Nanobody variants against a Pseudomonas DUF2087 protein

The target was a DUF2087 domain-containing protein from Pseudomonas, or possibly one domain of it, and the site was a mostly helical surface rich in charged side chains.

Target sequence: MNAITQQITQEQRRLAAVNRWFALYDDVERRRDCPSSHHEELLRQADEMDRLGLIDWREWRDLRRLADRGLLKAVAGADYHPCSRLLR

Starting binder, a 124-residue nanobody: ELQLVESGGGLVQAGGSLTVSCAASGRTFGIGAMGWSRQAPGKERELVAGINSNGSTNYADSVKGRFTISRDNAKNTLYLQMNSLKPEDTAMYYCAAIYFSGTGPVLADYFWYWGQGTQVTVSG

Here is the predicted structure of the unmutated complex.
Amino acid sequence: MNAITQQITQEQRRLAAVNRWFALYDDVERRRDCPSSHHEELLRQADEMDRLGLIDWREWRDLRRLADRGLLKAVAGADYHPCSRLLR
Amino acid sequence: ELQLVESGGGLVQAGGSLTVSCAASGRTFGIGAMGWSRQAPGKERELVAGINSNGSTNYADSVKGRFTISRDNAKNTLYLQMNSLKPEDTAMYYCAAIYFSGTGPVLADYFWYWGQGTQVTVSG
């Protein structure tokens, strides 16, 4: 596999992971219903992208900061309950 | 660290046009999404336009068709072309950015880095 093909494949993997992360972040029903579980999955995905080298440390930090802000918005806007149920 | 500086604001007559610019400096490699927000006195800040690294754009309904966001990655500069300006467009305009790239619409709460703003005043 030549260097151009490898670069395109790695960028496609990054874009898919980042898009999946934002799809989860924007899932307002899951954030409202299970804010702790939603937050934990956002952090897990950000850490996985960092472990795989798909994002650098600044991008990782920004995603985790956004996840924290999302949790704060969820608990400020509704009665907060520790999540006891996994959602797909 | 990433720094954003807006310029190009000023006084414009209703119906006129204006372009505001935002220069990015510091660590500019890897900037993903950028956008423009505005805040009028006594009102909450609102996202006016966003642009992803792949060039996809989104706009607030209040400015769609009149405003155009663009970015020049070689110059690390973001632009907002504002046409058919109205008095209600009067606000402080803020440049914003973050270090990731998705392909969906950019939302206001995505941004972590902000400029200090440039004033746009529409009279008449």

In the starting model, the binder's CDR3 loop lay across two stretches of the target, N19 to D26 and R58 to K73, where F22, Y25, L63 and L66 offered nonpolar surface. Outside that loop, binder E1 and R27 formed salt bridges with target R61 and D56, respectively. Numbering is sequential along each chain and follows no antibody scheme. All structures and binding effects were computed, not measured, and may be mistaken.

The first design made the swap Y110→F in CDR3. The tyrosine had rested against target F22, Y25 and D26 and hydrogen-bonded to D26. With this swap, engagement with the target was predicted to be impaired, and the starting binder remained the baseline. The variant could not be placed reliably. Phenylalanine keeps the ring but lacks the hydroxyl, so the bond to D26 probably mattered.

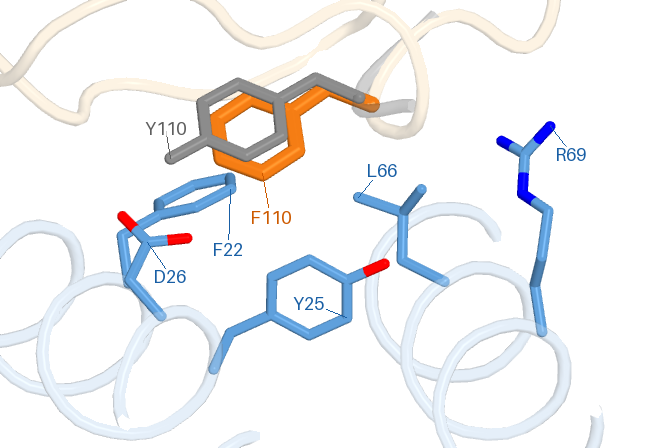
Y110→F overlaid on the earlier pose, with the old side chain gray, the new one orange, and target F22, Y25, D26, L66 and R69 blue. The close-ups each come from a single predicted structure, whose polar contacts are dashed; some don't hold up in repeat predictions, and the text doesn't count them.

The swap F100→L changed a CDR3 residue that had packed against target F22 and L63. Applied to this binder, it was predicted to be highly beneficial, and the design became the baseline. Leucine kept target L63 and traded F22 for V18 and E59, while binder E1 and R27 lost their salt bridges. The smaller, branched side chain may have fitted better between the two stretches of the target.

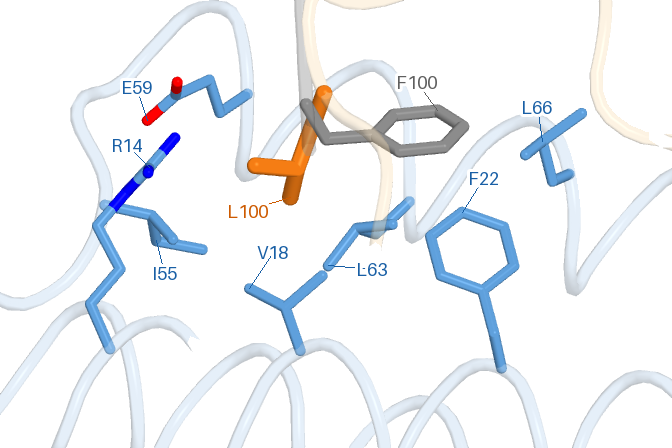
F100→L among target V18, F22, E59 and L63.

Next came L100→R, G102→S and D109→N together. Binder L100 had sat against target V18, E59 and L63, and G102 had grazed V18, N19 and F22. Binder D109 had made backbone hydrogen bonds with target Y25 and R69, close to the like charge of D26. According to the prediction, this variant bound far worse than the baseline, and it was dropped. No dependable pose emerged. Arginine in a partly nonpolar space was a plausible cause, but no swap was isolated.

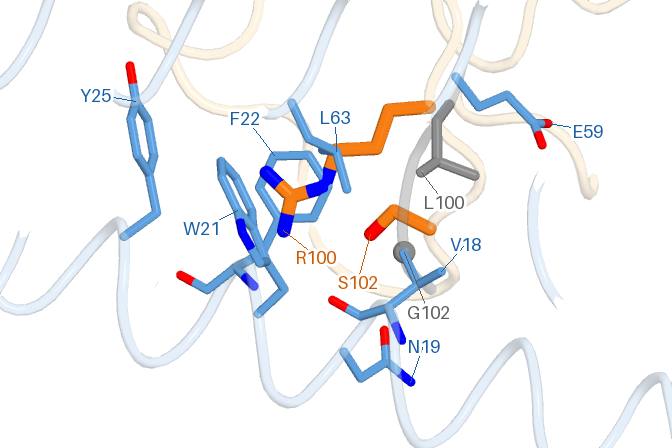
L100→R and G102→S overlaid on the earlier pose, near target V18, N19, F22, E59 and L63.

Another design combined G102→P, A108→E and W112→G. Binder G102 had only brushed target V18, N19 and F22, A108 had no steady partner, and W112 had lain against target R65 and R69. With all three swaps, engagement was expected to be enhanced, and this became the baseline. Proline packed against target F22, glutamate found no lasting contact, and glycine hardly reached R69. The salt bridges from binder E1 and R27 returned. Proline may have stiffened the loop while adding contact, though the gain belonged to the set.

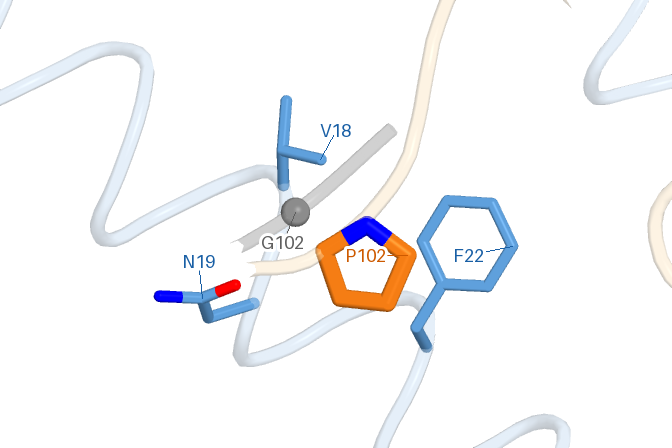
G102→P beside target V18, N19 and F22.

The swap Y110→L replaced the tyrosine that met target F22, Y25 and D26. It was predicted to be strongly detrimental to binding and was not kept. The model gave no trustworthy placement. Leucine has neither the hydroxyl nor the flat ring, which suggested that nonpolar bulk alone was insufficient here.

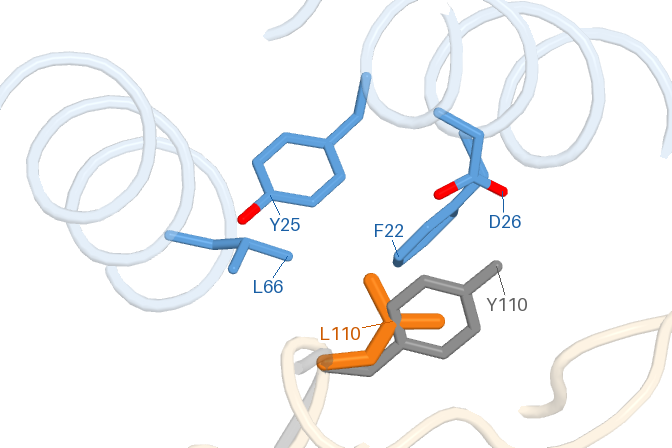
Y110→L overlaid on the earlier pose, with target F22, Y25, D26 and L66.

The following design carried F29→D in CDR1 with P102→G and P105→R in CDR3. Of the old residues, only P102 had a steady contact, with target F22. By the prediction, the variant bound far worse, so the baseline stood. Binder D29 skimmed target R58, G102 only grazed V18, N19 and F22, and R105 had no steady partner. Binder R27 lost its salt bridge to target D56. Removing two prolines may have loosened CDR3, or the aspartate may have disturbed CDR1.

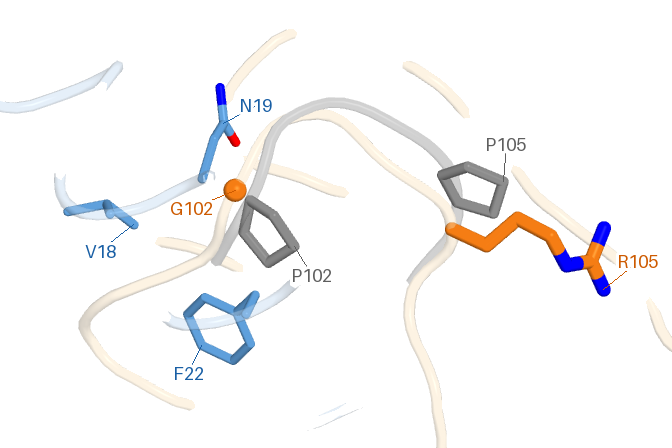
P102→G and P105→R, with target V18, N19 and F22.

The swap L100→F put phenylalanine back where leucine touched target V18, I55, E59 and L63. Engagement was predicted to be greatly impaired, and leucine stayed. The ring kept all those partners and added F22, so the contacts alone did not explain the loss. It may have crowded the space or strained the loop.

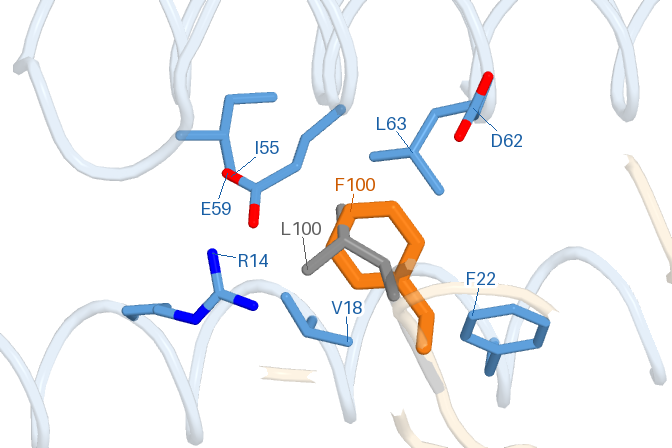
L100→F among target V18, F22, I55, E59 and L63.

In D109→Y, the outgoing aspartate had packed against and hydrogen-bonded to target Y25, made a backbone hydrogen bond with R69, and formed a salt bridge with K73. Applied to the baseline, the swap was predicted to be very detrimental and was set aside. Its pose was uncertain. Tyrosine could not supply the charge for K73 and was probably too large for the position.

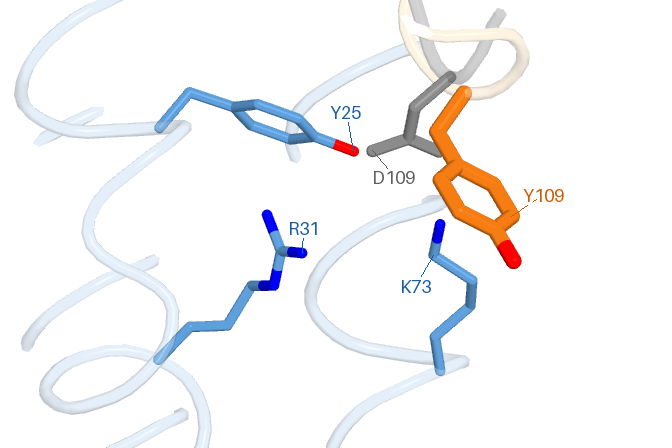
D109→Y overlaid on the earlier pose, near target Y25, R31 and K73.

The swap S101→Y enlarged a residue that had lightly touched target V18 and F22. According to the prediction, the variant bound about as well as the baseline, which was retained. Tyrosine made only glancing contact with V18. The side chain probably pointed mostly away from the target, where extra bulk made little difference.

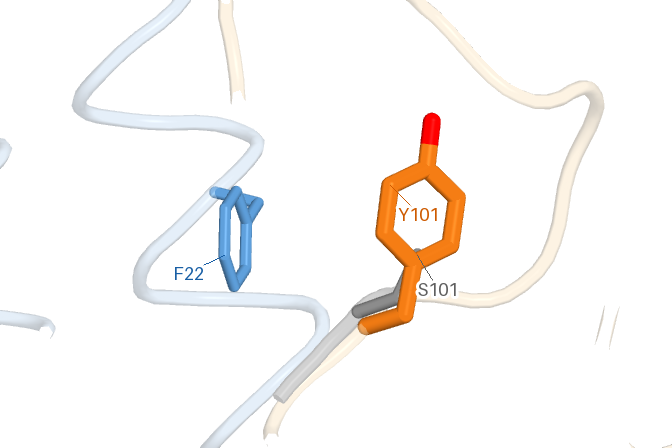
S101→Y beside target F22.

With P102→I, the binder exchanged the proline that lay on target F22. Its engagement was expected to be impaired, and the swap was not adopted. Isoleucine still met F22, and binder I98, Y99 and L100 gained packing, but binder T103 lost its backbone hydrogen bond to target N19. Proline's constrained backbone may have held its neighbour in position for that bond.

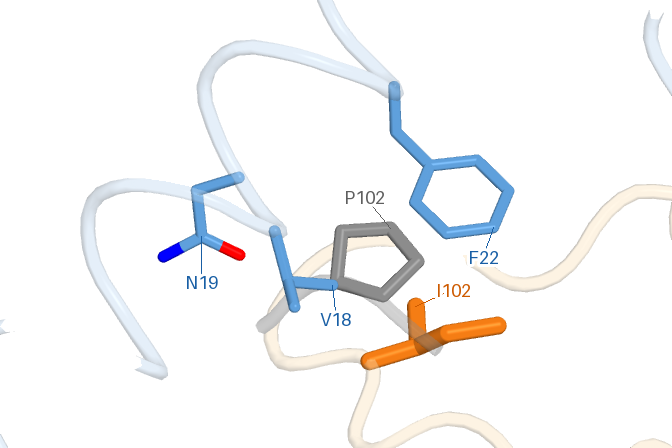
P102→I with target V18, N19 and F22.

The related swap P102→L changed the same contact with target F22. It was predicted to be strongly detrimental, and proline was retained. Leucine also reached F22, and binder I98 and Y99 gained contacts, but the backbone bond from binder T103 to target N19 went again, along with the salt bridge from binder R27 to target D56. Both replacements suggested that loop shape counted for more here than a larger nonpolar side chain.

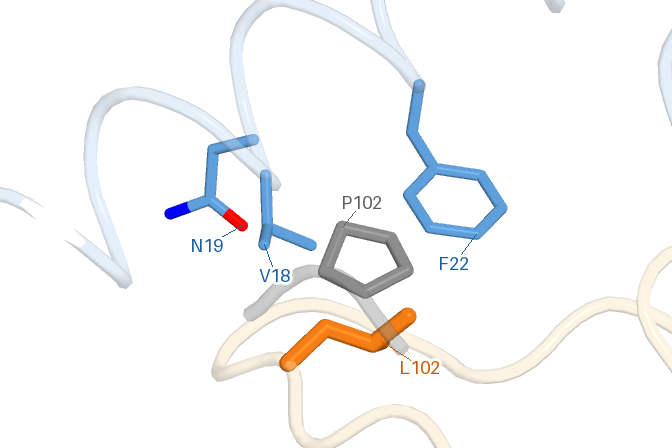
P102→L with target V18, N19 and F22.

The swap F111→Q altered a residue whose contact with the target was a backbone hydrogen bond to R69. In the prediction, this variant bound far worse than the baseline and was discarded. It had no reliable pose. Glutamine could in principle make the same backbone bond, so the ring may have supported the fold of CDR3 itself.

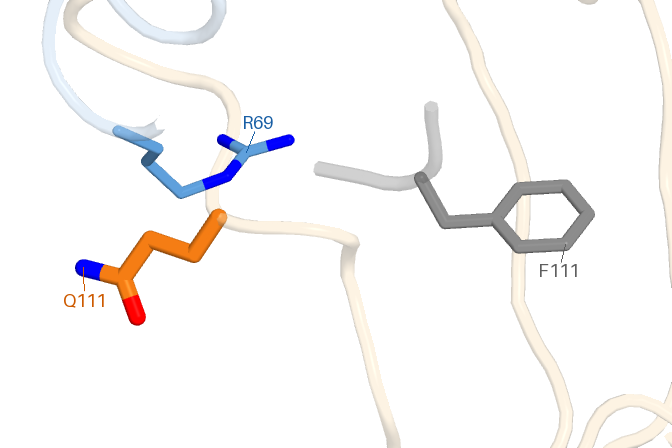
F111→Q overlaid on the earlier pose, beside target R69.

The swap L107→N made a polar residue of a leucine that had just reached target D26. Engagement was predicted to be preserved, and the baseline did not change. Asparagine touched D26 just as faintly, consistent with a tolerant position at the rim of the interface.

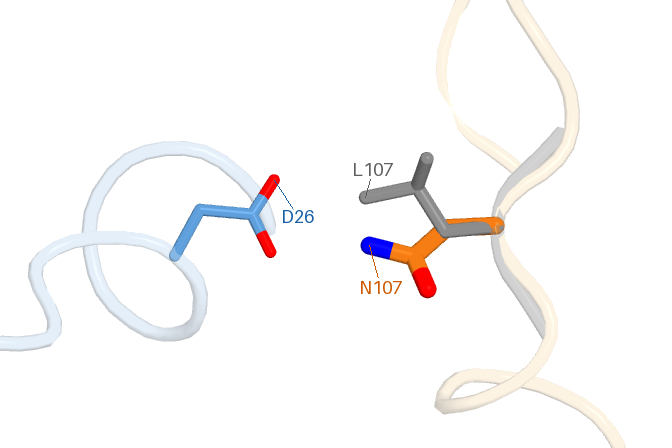
L107→N near target D26.

The swap G112→W restored the starting residue where glycine had scarcely met target R69. Applied to this binder, it was predicted to be beneficial, and the design became the baseline. Tryptophan again covered target R65 and R69, binder E1 gained a salt bridge to R65, and binder I98 regained contact with target D62. An indole ring suits arginine through broad packing and cation–π attraction, which probably explained the gain. The earlier three-swap design had thus likely advanced despite losing this tryptophan.

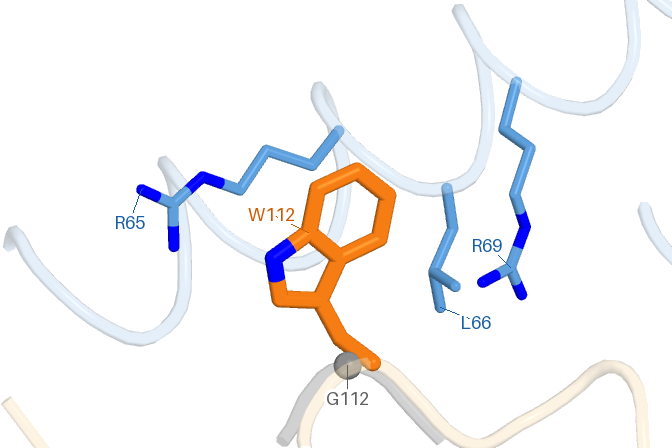
G112→W against target R65, L66 and R69.

On this baseline, L100→F was tried again, replacing a leucine in contact with target V18, E59 and L63. According to the prediction, the variant bound far worse, and leucine was kept. Phenylalanine added target F22, but binder E1 lost its salt bridges to target R61 and R65, and binder I98 left target D62. Accommodating the ring may have cost contacts elsewhere. The predicted preference for leucine held with or without binder W112.

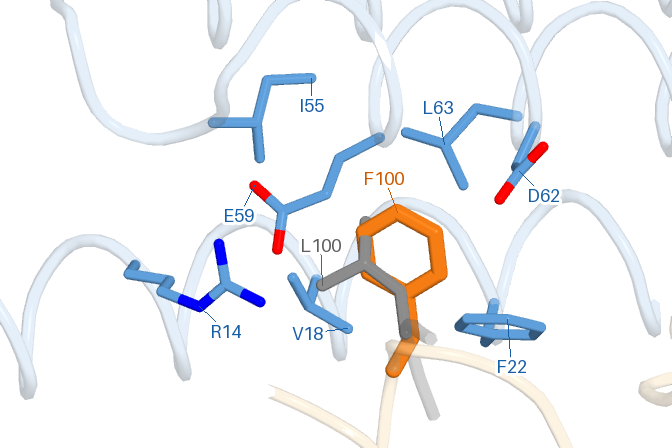
L100→F among target V18, F22, E59, D62 and L63.

The swap D109→V removed the aspartate that packed against target Y25, made backbone bonds with Y25 and R69, and paired with K73. With valine there, engagement was expected to be severely impaired, so the baseline held. The complex could not be modelled with confidence. Valine is close to aspartate in size, so bulk alone was unlikely to explain both this result and the tyrosine one. Each had removed the carboxylate, and valine's branching may also have distorted the backbone.

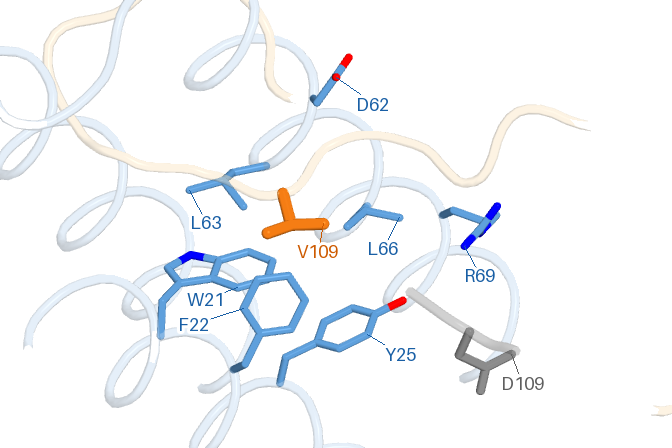
D109→V overlaid on the earlier pose, near target F22, Y25, L66 and R69.

The swap Y110→K put a positive charge in place of the ring that lay against target F22, Y25 and D26. It was predicted to be highly detrimental and was not carried forward. Lysine kept F22 and formed a salt bridge with D26, but lost Y25. Neighbouring binder D109 lost its packing against target Y25 and its salt bridge to K73, and sat near the like charge of D26. The new ion pair apparently could not replace a ring that helped organize this patch.

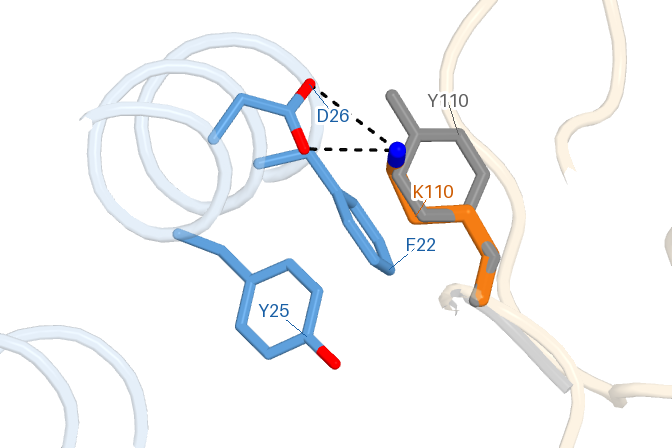
Y110→K with target F22, Y25 and D26.

The swap L100→H placed a polar ring where leucine met target V18, E59 and L63. By the prediction, the variant bound far worse than the baseline and was rejected. The pose shifted, with histidine hydrogen-bonding to target R14 and E59 and packing against R14 and V18, away from L63. Binder P102 and T103 lost contacts with target N19, and binder E1 lost its salt bridge to target R65. The new polar bonds may have drawn the loop out of its seat.

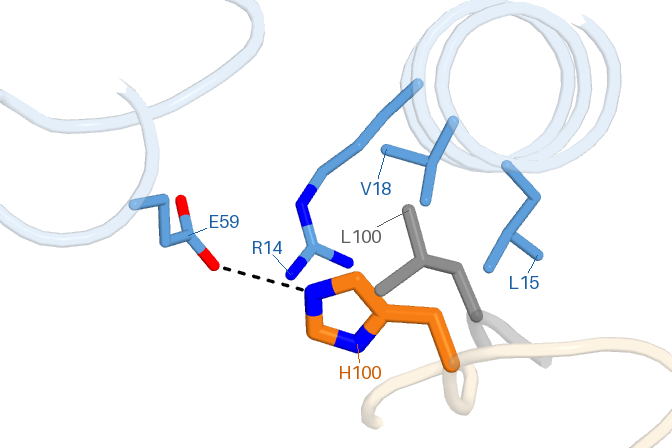
L100→H with the old binder overlaid on the new pose, near target R14, L15, V18 and E59.

The best design overall was the baseline produced by G112→W. It differed from the start by F100→L, G102→P and A108→E, had a confidently modelled interface, and was predicted to bind far better than the starting nanobody.

Its sequence: ELQLVESGGGLVQAGGSLTVSCAASGRTFGIGAMGWSRQAPGKERELVAGINSNGSTNYADSVKGRFTISRDNAKNTLYLQMNSLKPEDTAMYYCAAIYLSPTGPVLEDYFWYWGQGTQVTVSG

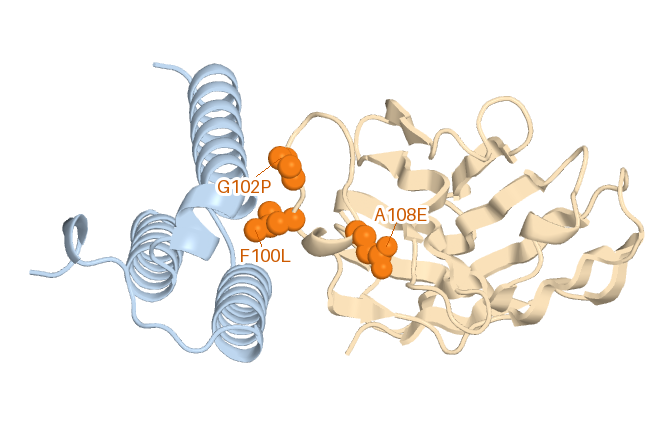
The whole final complex, with the target pale blue, the binder pale orange, and the side chains changed by F100→L, G102→P and A108→E as orange spheres.

For this target, the predictions favored an interface carried by CDR3. At binder position 100 they favored a medium-sized aliphatic side chain, leucine, against target V18, E59 and L63. At 102 they preferred proline to isoleucine or leucine, resting against target N19 and F22 while binder T103 bonded to N19. They also favored aspartate at 109 for target Y25, R69 and K73, tyrosine with both ring and hydroxyl at 110 for target F22, Y25 and D26, phenylalanine at 111, probably for loop support, and tryptophan at 112 over target R65 and R69.

Binder positions 101 and 107 each tolerated the one swap tried, and E108 was carried along without being tested alone. The changes to avoid, on these predictions, were rings at 100, larger aliphatic residues at 102, glycine at 112, and the loss of binder D109, Y110 or F111. An added contact was a poor guide by itself, since several designs gained one while their predicted binding fell.